# Mutating a minibinder against an archaeal DUF3467 protein

A methionine on a strand of the target lies where the binder's first helix and third strand come together. The target is a DUF3467 domain-containing protein from a Thermoproteota archaeon, and the binder is an 81-residue minibinder. All structures and binding effects described here are computed, and none is measured.

Target sequence: MMQRKKIQIRETPSTITPVFADEAMVGISIKAVSRGGDVKKEGVVRLGFIDVLRGQMVAEIVLLPETAKALYNALGATLKKLEEELKSKEIPKPAQQGEVSTEYIG

Starting binder: NEKEERQRRKAEIIYNYFLSEAEEIIAEVTNGKPADIKVDIDISYHEDGSVSGTLEIEITMEDEEGEKSYDYFYFELTIRN

Predicted starting complex, target first:
Amino acid sequence: MMQRKKIQIRETPSTITPVFADEAMVGISIKAVSRGGDVKKEGVVRLGFIDVLRGQMVAEIVLLPETAKALYNALGATLKKLEEELKSKEIPKPAQQGEVSTEYIG
Amino acid sequence: NEKEERQRRKAEIIYNYFLSEAEEIIAEVTNGKPADIKVDIDISYHEDGSVSGTLEIEITMEDEEGEKSYDYFYFELTIRN
């Protein structure tokens, strides 16, 4: 692992603070209007993110179907990349003796 | 036993979220106007200790001109072991 202060140029603090969630509620809503046998339907995807230990829903988000599909694909691709990165790295080197392991400091 | 107690707690969490969500949705959609409303909450207990639930809401309304509208909501939530 790289040294924290030497890893890279320090990032500018975000104005959005990350919030923890460990479960997700996924849903849809559909509105249908019927006139003269013609039916028009519109729908959205609704997401709710929950911190179960705190007993709180920490975010609710409404997505257009196209946005939800894009999110679904991006999540799938990103999770595959995460899985590959976790498998392909041997961050702890095999230590056969009392030798000190090398940290990834940069 | 402890497993059953933990699953009942998970079920209670899901039920309370779904009830709160349904109340908010009904209030927002109907805005105090007459409506035909159906709510269905289903809770399932699984062998691995997880609990899942579904919420369905159907709201049928008619405006002053006699035009009907239909709102449908469906949610899934699983709390893993």

The binder's third strand pairs with the target strand carrying that methionine, M25, through backbone hydrogen bonds. Its first helix faces target I50, M57 and their neighbours. Each step mutates the best design so far and is compared with it.

## Step 1. Y70F and F75Q

On the binder's third strand, Y70 pairs with target A32, and F75 rests against target M25, G27 and R46. With Y70F and F75Q, predicted binding drops. The binder shifts: F70 pairs with target S34, and Q75 hydrogen-bonds to target S29. Losing the ring at 75 may be responsible, but the mutations are not separated.

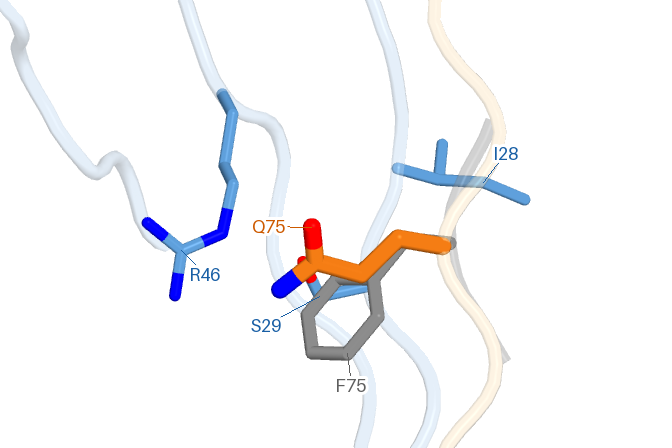
F75Q near target I28, S29 and R46, with the old side chain gray, the new one orange and target residues blue. Throughout, dashed lines are the polar contacts of just the one model drawn; some don't hold up in repeat predictions, and the text doesn't count them.

## Step 2. E21H and F75E

Binder E21, on the first helix, forms a salt bridge with target R46 and lies near target E60, while F75 covers target M25. E21H with F75E presumably makes a poorer binder. In a different pose, H21 only grazes R46, and E75 bonds to R46 and target S29. The new salt bridge apparently cannot make up for what is lost.

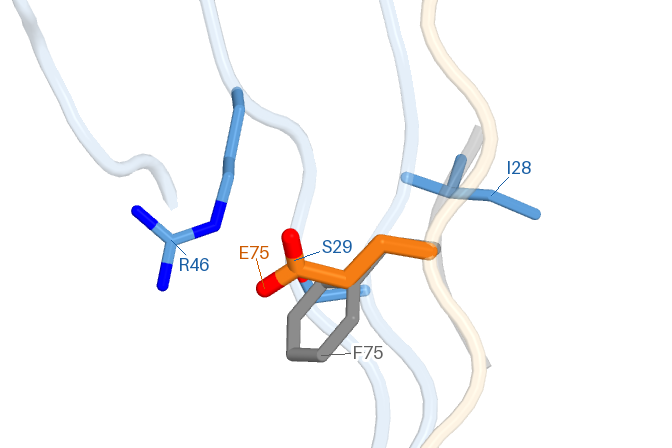
F75E with target I28, S29 and R46.

## Step 3. I13V and F75H

I13V shortens a helix residue that only brushes target V52, and F75H puts a polar ring in place of the one beside target M25. The pair is predicted to destabilize the complex greatly. No reliable pose emerges, so new contacts cannot be described. F75 is replaced in all three weakened variants, which implicates it without isolating it.

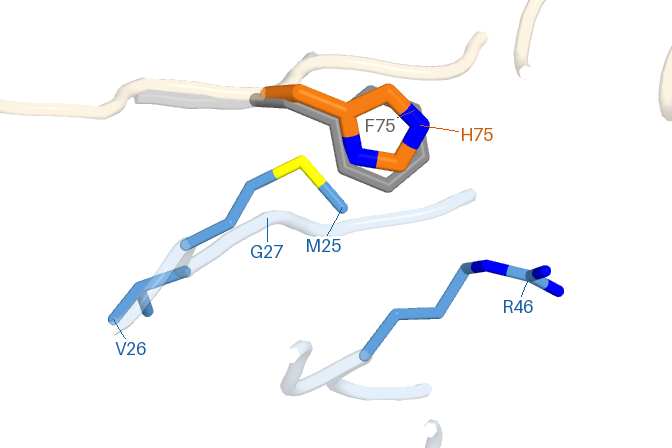
F75H laid onto the earlier pose, with target M25, V26, G27 and R46.

## Step 4. L77R

L77, on the binder's third strand, sits against target M25 and I50. L77R impairs modelled binding. The pose changes, and R77 leaves I50, hydrogen-bonds to target I28 and S29, and approaches the like charge of target R46. A charged group probably suits this hydrophobic patch poorly.

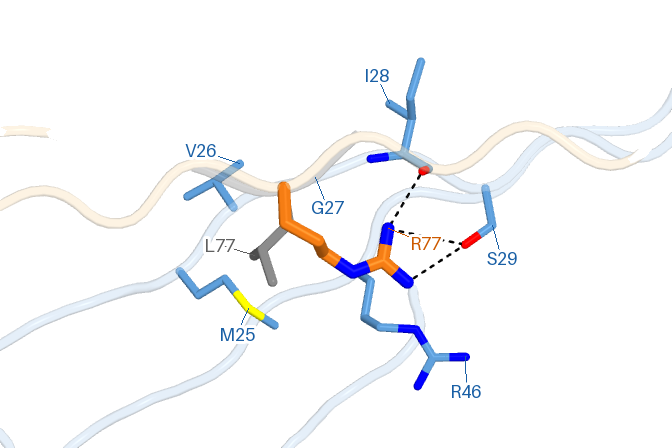
L77R with target M25 through S29 and R46.

## Step 5. E67L

Binder E67, early in the third strand, touches target V33 and forms a salt bridge with target R35. The E67L variant is expected to bind about as well and is not kept. Leucine lies against both residues, perhaps offsetting the lost charge pair.

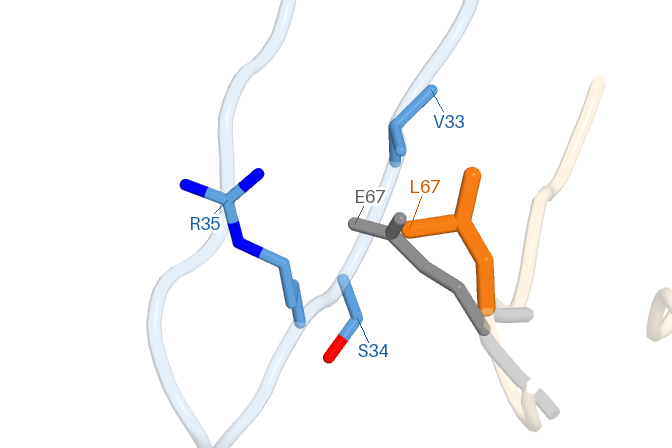
E67L with target V33, S34 and R35.

## Step 6. Y17W

Helix residue Y17 contacts target I50, Q56 and M57 and hydrogen-bonds to the backbone from G55 to M57. With Y17W, predicted binding stays level, and tyrosine remains. Tryptophan touches Q56 and M57 without those hydrogen bonds, suggesting that they are dispensable.

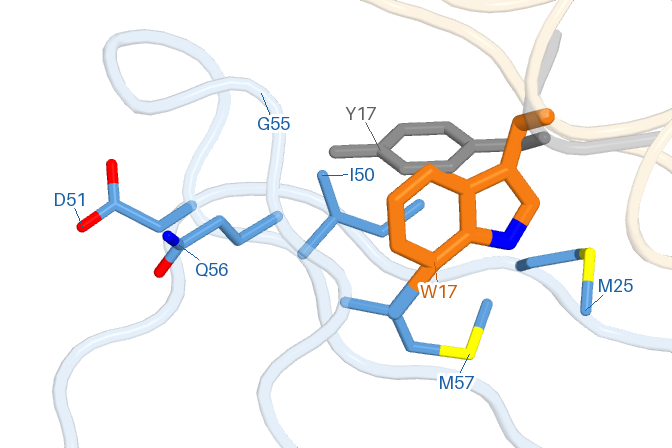
Y17W with target M25, I50, G55, Q56 and M57.

## Step 7. F73H

Binder F73, midway along the third strand, rests against target S29. F73H makes the binder superior in the prediction and is carried forward. Histidine keeps the contact and adds a hydrogen bond to S29, while binder E67 settles against target R35. A polar ring is probably a better partner for the serine hydroxyl.

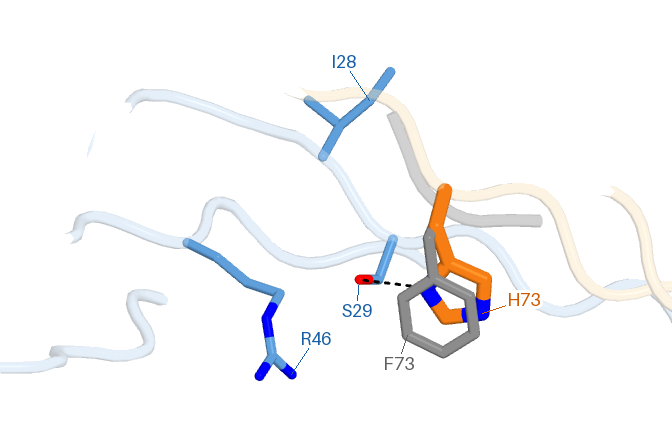
F73H with target I28, S29 and R46.

## Step 8. Y72N and L77K

Binder Y72 pairs with target I30 and lies against its side chain, while L77 meets target M25 and I50. Together, Y72N and L77K strongly destabilize the modelled complex. N72 retains only the backbone pairing. K77 keeps the old contacts and gains a salt bridge to target E23, but binder I79 loses target V52. Both mutations make the interface more polar, and either could be costly.

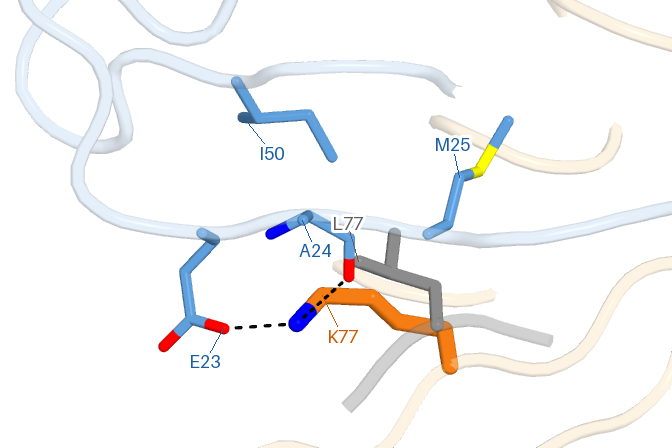
L77K with target E23, A24, M25 and I50.

## Step 9. I79H and R80N

At the end of the binder's third strand, I79 touches target E23 and V52. The following loop residue, R80, forms a salt bridge with E23 and a hydrogen bond to the backbone of target D22. I79H with R80N impairs predicted binding. H79 hydrogen-bonds to E23 but leaves V52, and N80 finds no lasting partner, so this end of the strand is probably less firmly anchored.

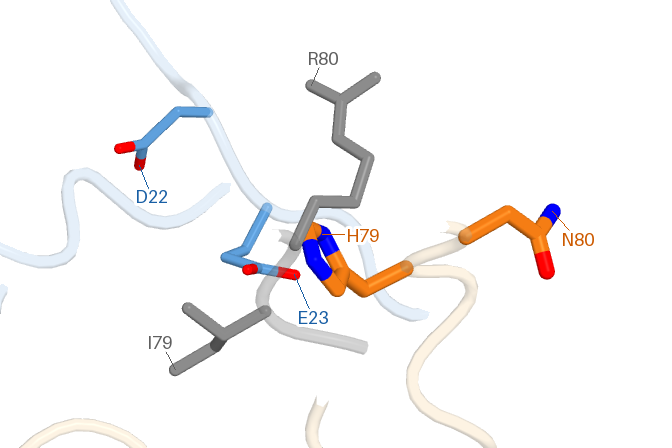
R80N and I79H with target D22 and E23.

## Step 10. I79Y

Here binder I79, beside target E23 and V52, changes alone. The I79Y variant is predicted to bind far worse. Tyrosine keeps both contacts and adds target I50, so the contacts do not explain the loss. A ring may fit this position less well than a compact aliphatic group.

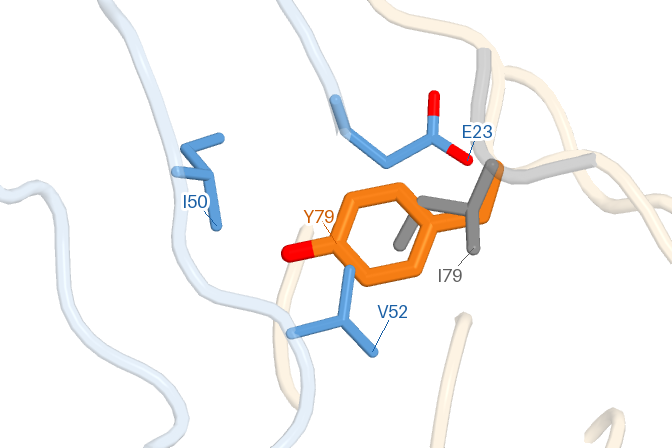
I79Y with target E23, I50 and V52.

## Step 11. F18Q and D71L

Binder F18 reaches from the helix to target M25, and strand residue D71 forms a salt bridge with target K31. With F18Q and D71L, computed binding falls sharply. Q18 makes no persistent contact, L71 touches target K31 and V33, and the shifted binder loses its backbone pairing with target A32 and S34. Uncovering M25 is a plausible cause, though neither mutation is tried alone.

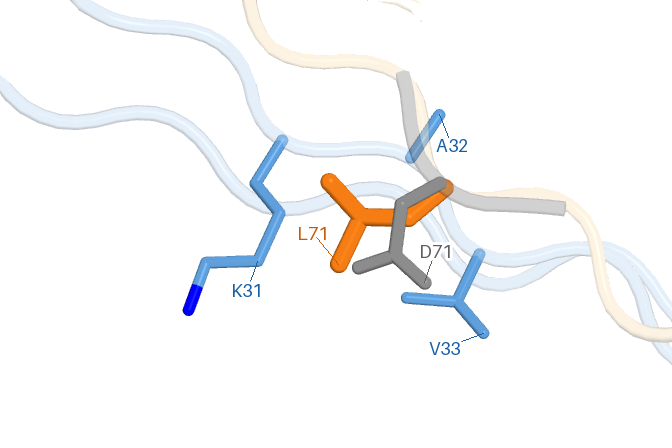
D71L with target K31, A32 and V33.

## Step 12. Y17I and E21K

On the helix, Y17 spans target I50, Q56 and M57, and E21 is attracted to target R46 while close to the like charge of target E60. Y17I with E21K presumably makes a far superior binder, and both mutations join H73 in the best design so far.

I17 touches only I50, and binder I13 now meets target G55. K21 reverses the electrostatics, forming a salt bridge with E60 while lying near R46. Pairing with E60 may be more valuable, or the smaller residue at 17 may let the helix seat better. The credit belongs to the pair.

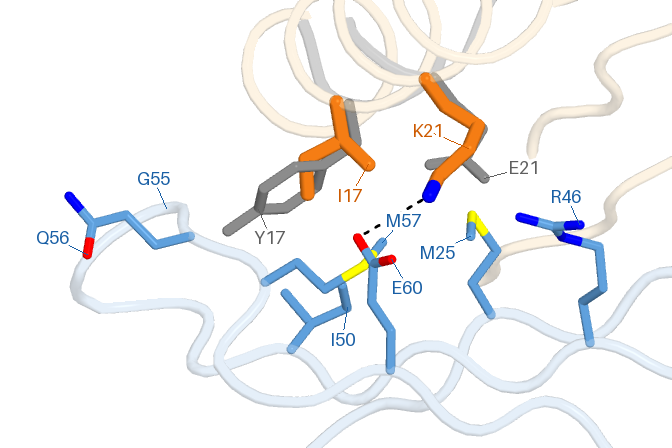
Y17I and E21K with target R46, I50, G55, M57 and E60.

## Step 13. E67P

Binder E67 still contacts target V33 and R35. E67P leaves the predicted stability of the complex essentially unchanged and is not adopted. Proline retains only V33, and binder Y70 stops resting on target A32. As with leucine, the salt bridge at this position seems optional.

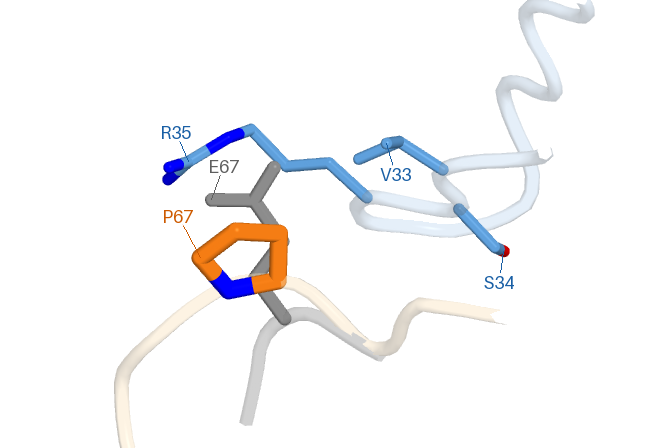
E67P with target V33, S34 and R35.

## Step 14. Y70K

Binder Y70 lies against target A32 and pairs with its backbone. Y70K severely impairs modelled binding. The binder adopts another pose, with K70 paired to target S34. The same switch appears in step 1, so altered strand pairing may underlie the loss.

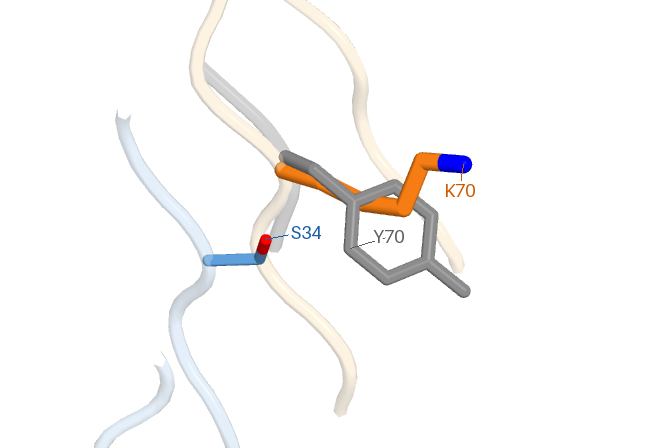
Y70K with target S34.

## Step 15. K68E and Y74F

Binder K68 and Y74 make backbone hydrogen bonds to target S34 and I28, respectively. The variant with K68E and Y74F is expected to bind about as well, and neither mutation is kept. Both bonds persist, probably because they depend little on these side chains.

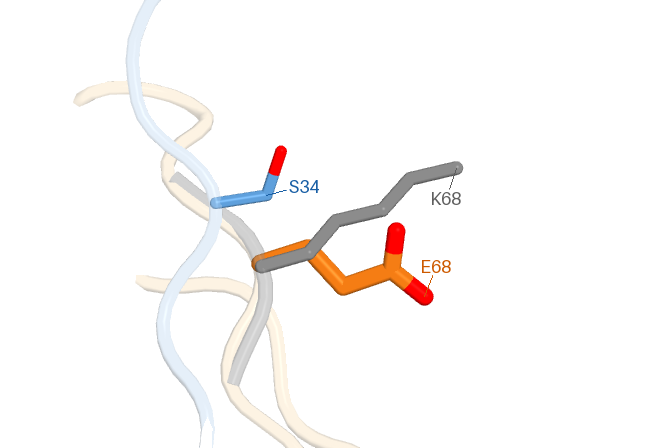
K68E with target S34.

## Step 16. E76H and L77I

Binder E76 pairs with the backbone of target V26, and L77 contacts target M25 and I50. Given E76H and L77I, predicted binding holds level, so the best design so far stands. Both positions keep their partners, although binder F18 loses M25 and binder Y74 gains contact with target I28. Unlike arginine or lysine, isoleucine preserves the hydrophobic character at 77, which likely explains the tolerance.

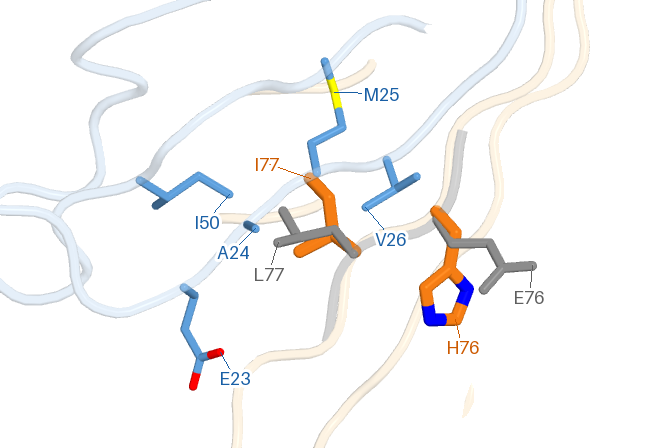
L77I and E76H with target E23 through V26 and I50.

## Step 17. D71Y

Binder D71 lies against target K31 and pairs with its charge. D71Y leaves the binder on par in the prediction and is not retained. Tyrosine touches K31 without a salt bridge. The charge pair thus seems replaceable, which points more toward F18Q as the trouble in step 11.

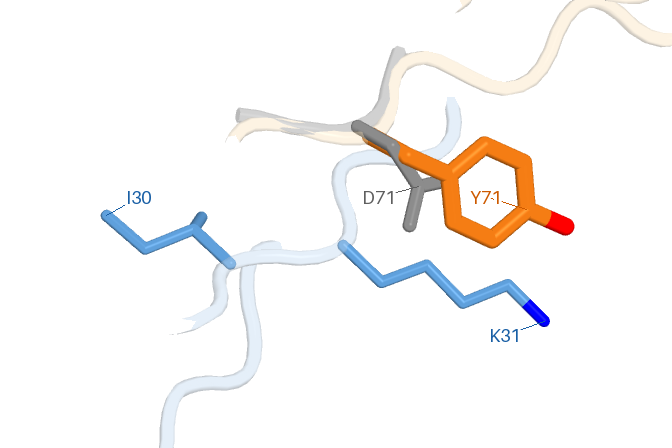
D71Y with target I30 and K31.

## Step 18. Y70A

Y70A removes the binder ring that rests on target A32. The computed stability of the complex is about the same, and tyrosine stays. Alanine preserves the backbone bond to A32, which the lysine and phenylalanine variants lose. That pairing appears to matter more than the ring.

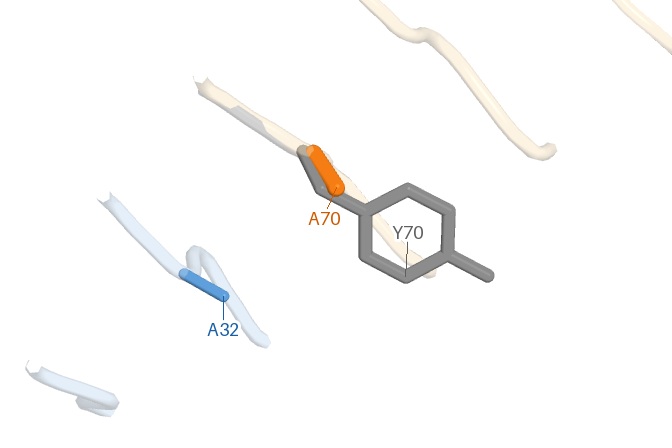
Y70A with target A32.

## The resulting design

The best design overall comes from step 12 and carries Y17I, E21K and F73H. It is predicted to bind far better than the starting binder, with a confidently modelled interface.

Final binder: NEKEERQRRKAEIIYNIFLSKAEEIIAEVTNGKPADIKVDIDISYHEDGSVSGTLEIEITMEDEEGEKSYDYHYFELTIRN

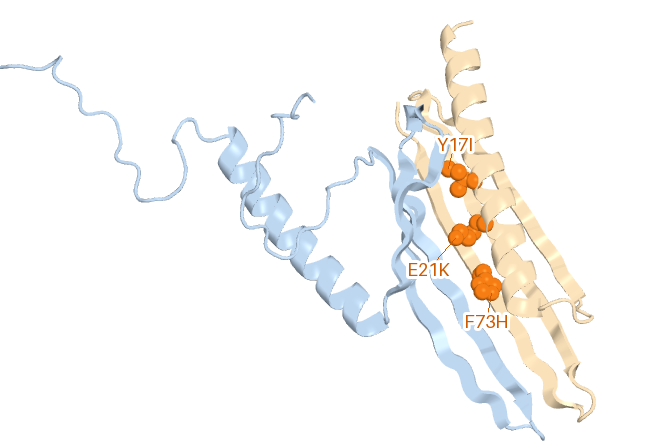
The whole final complex, with the target pale blue, the binder pale orange and the side chains that differ from the start as orange spheres.

## What this target wants from a binder

The predictions favor a strand whose positions 68, 70, 72, 74 and 76 pair with the backbone of target S34, A32, I30, I28 and V26. Around target M25, I50 and V52, they favor hydrophobic side chains: leucine or isoleucine at binder 77, isoleucine at 79, and probably phenylalanine at 18 and 75, which are changed only alongside other positions.

Polar groups are favored where they have a matching partner. Histidine at binder 73 suits target S29, and lysine at 21 suits target E60 when combined with isoleucine at 17. Binder R80, facing target E23, is probably worth keeping, whereas the salt bridges from 67 and 71 appear replaceable.

The predictions advise against positive charge at 77, tyrosine at 79, lysine at 70, and polar replacements for the rings over M25. An added hydrogen bond or salt bridge is unlikely to help if it comes at the expense of the hydrophobic patch or the strand pairing.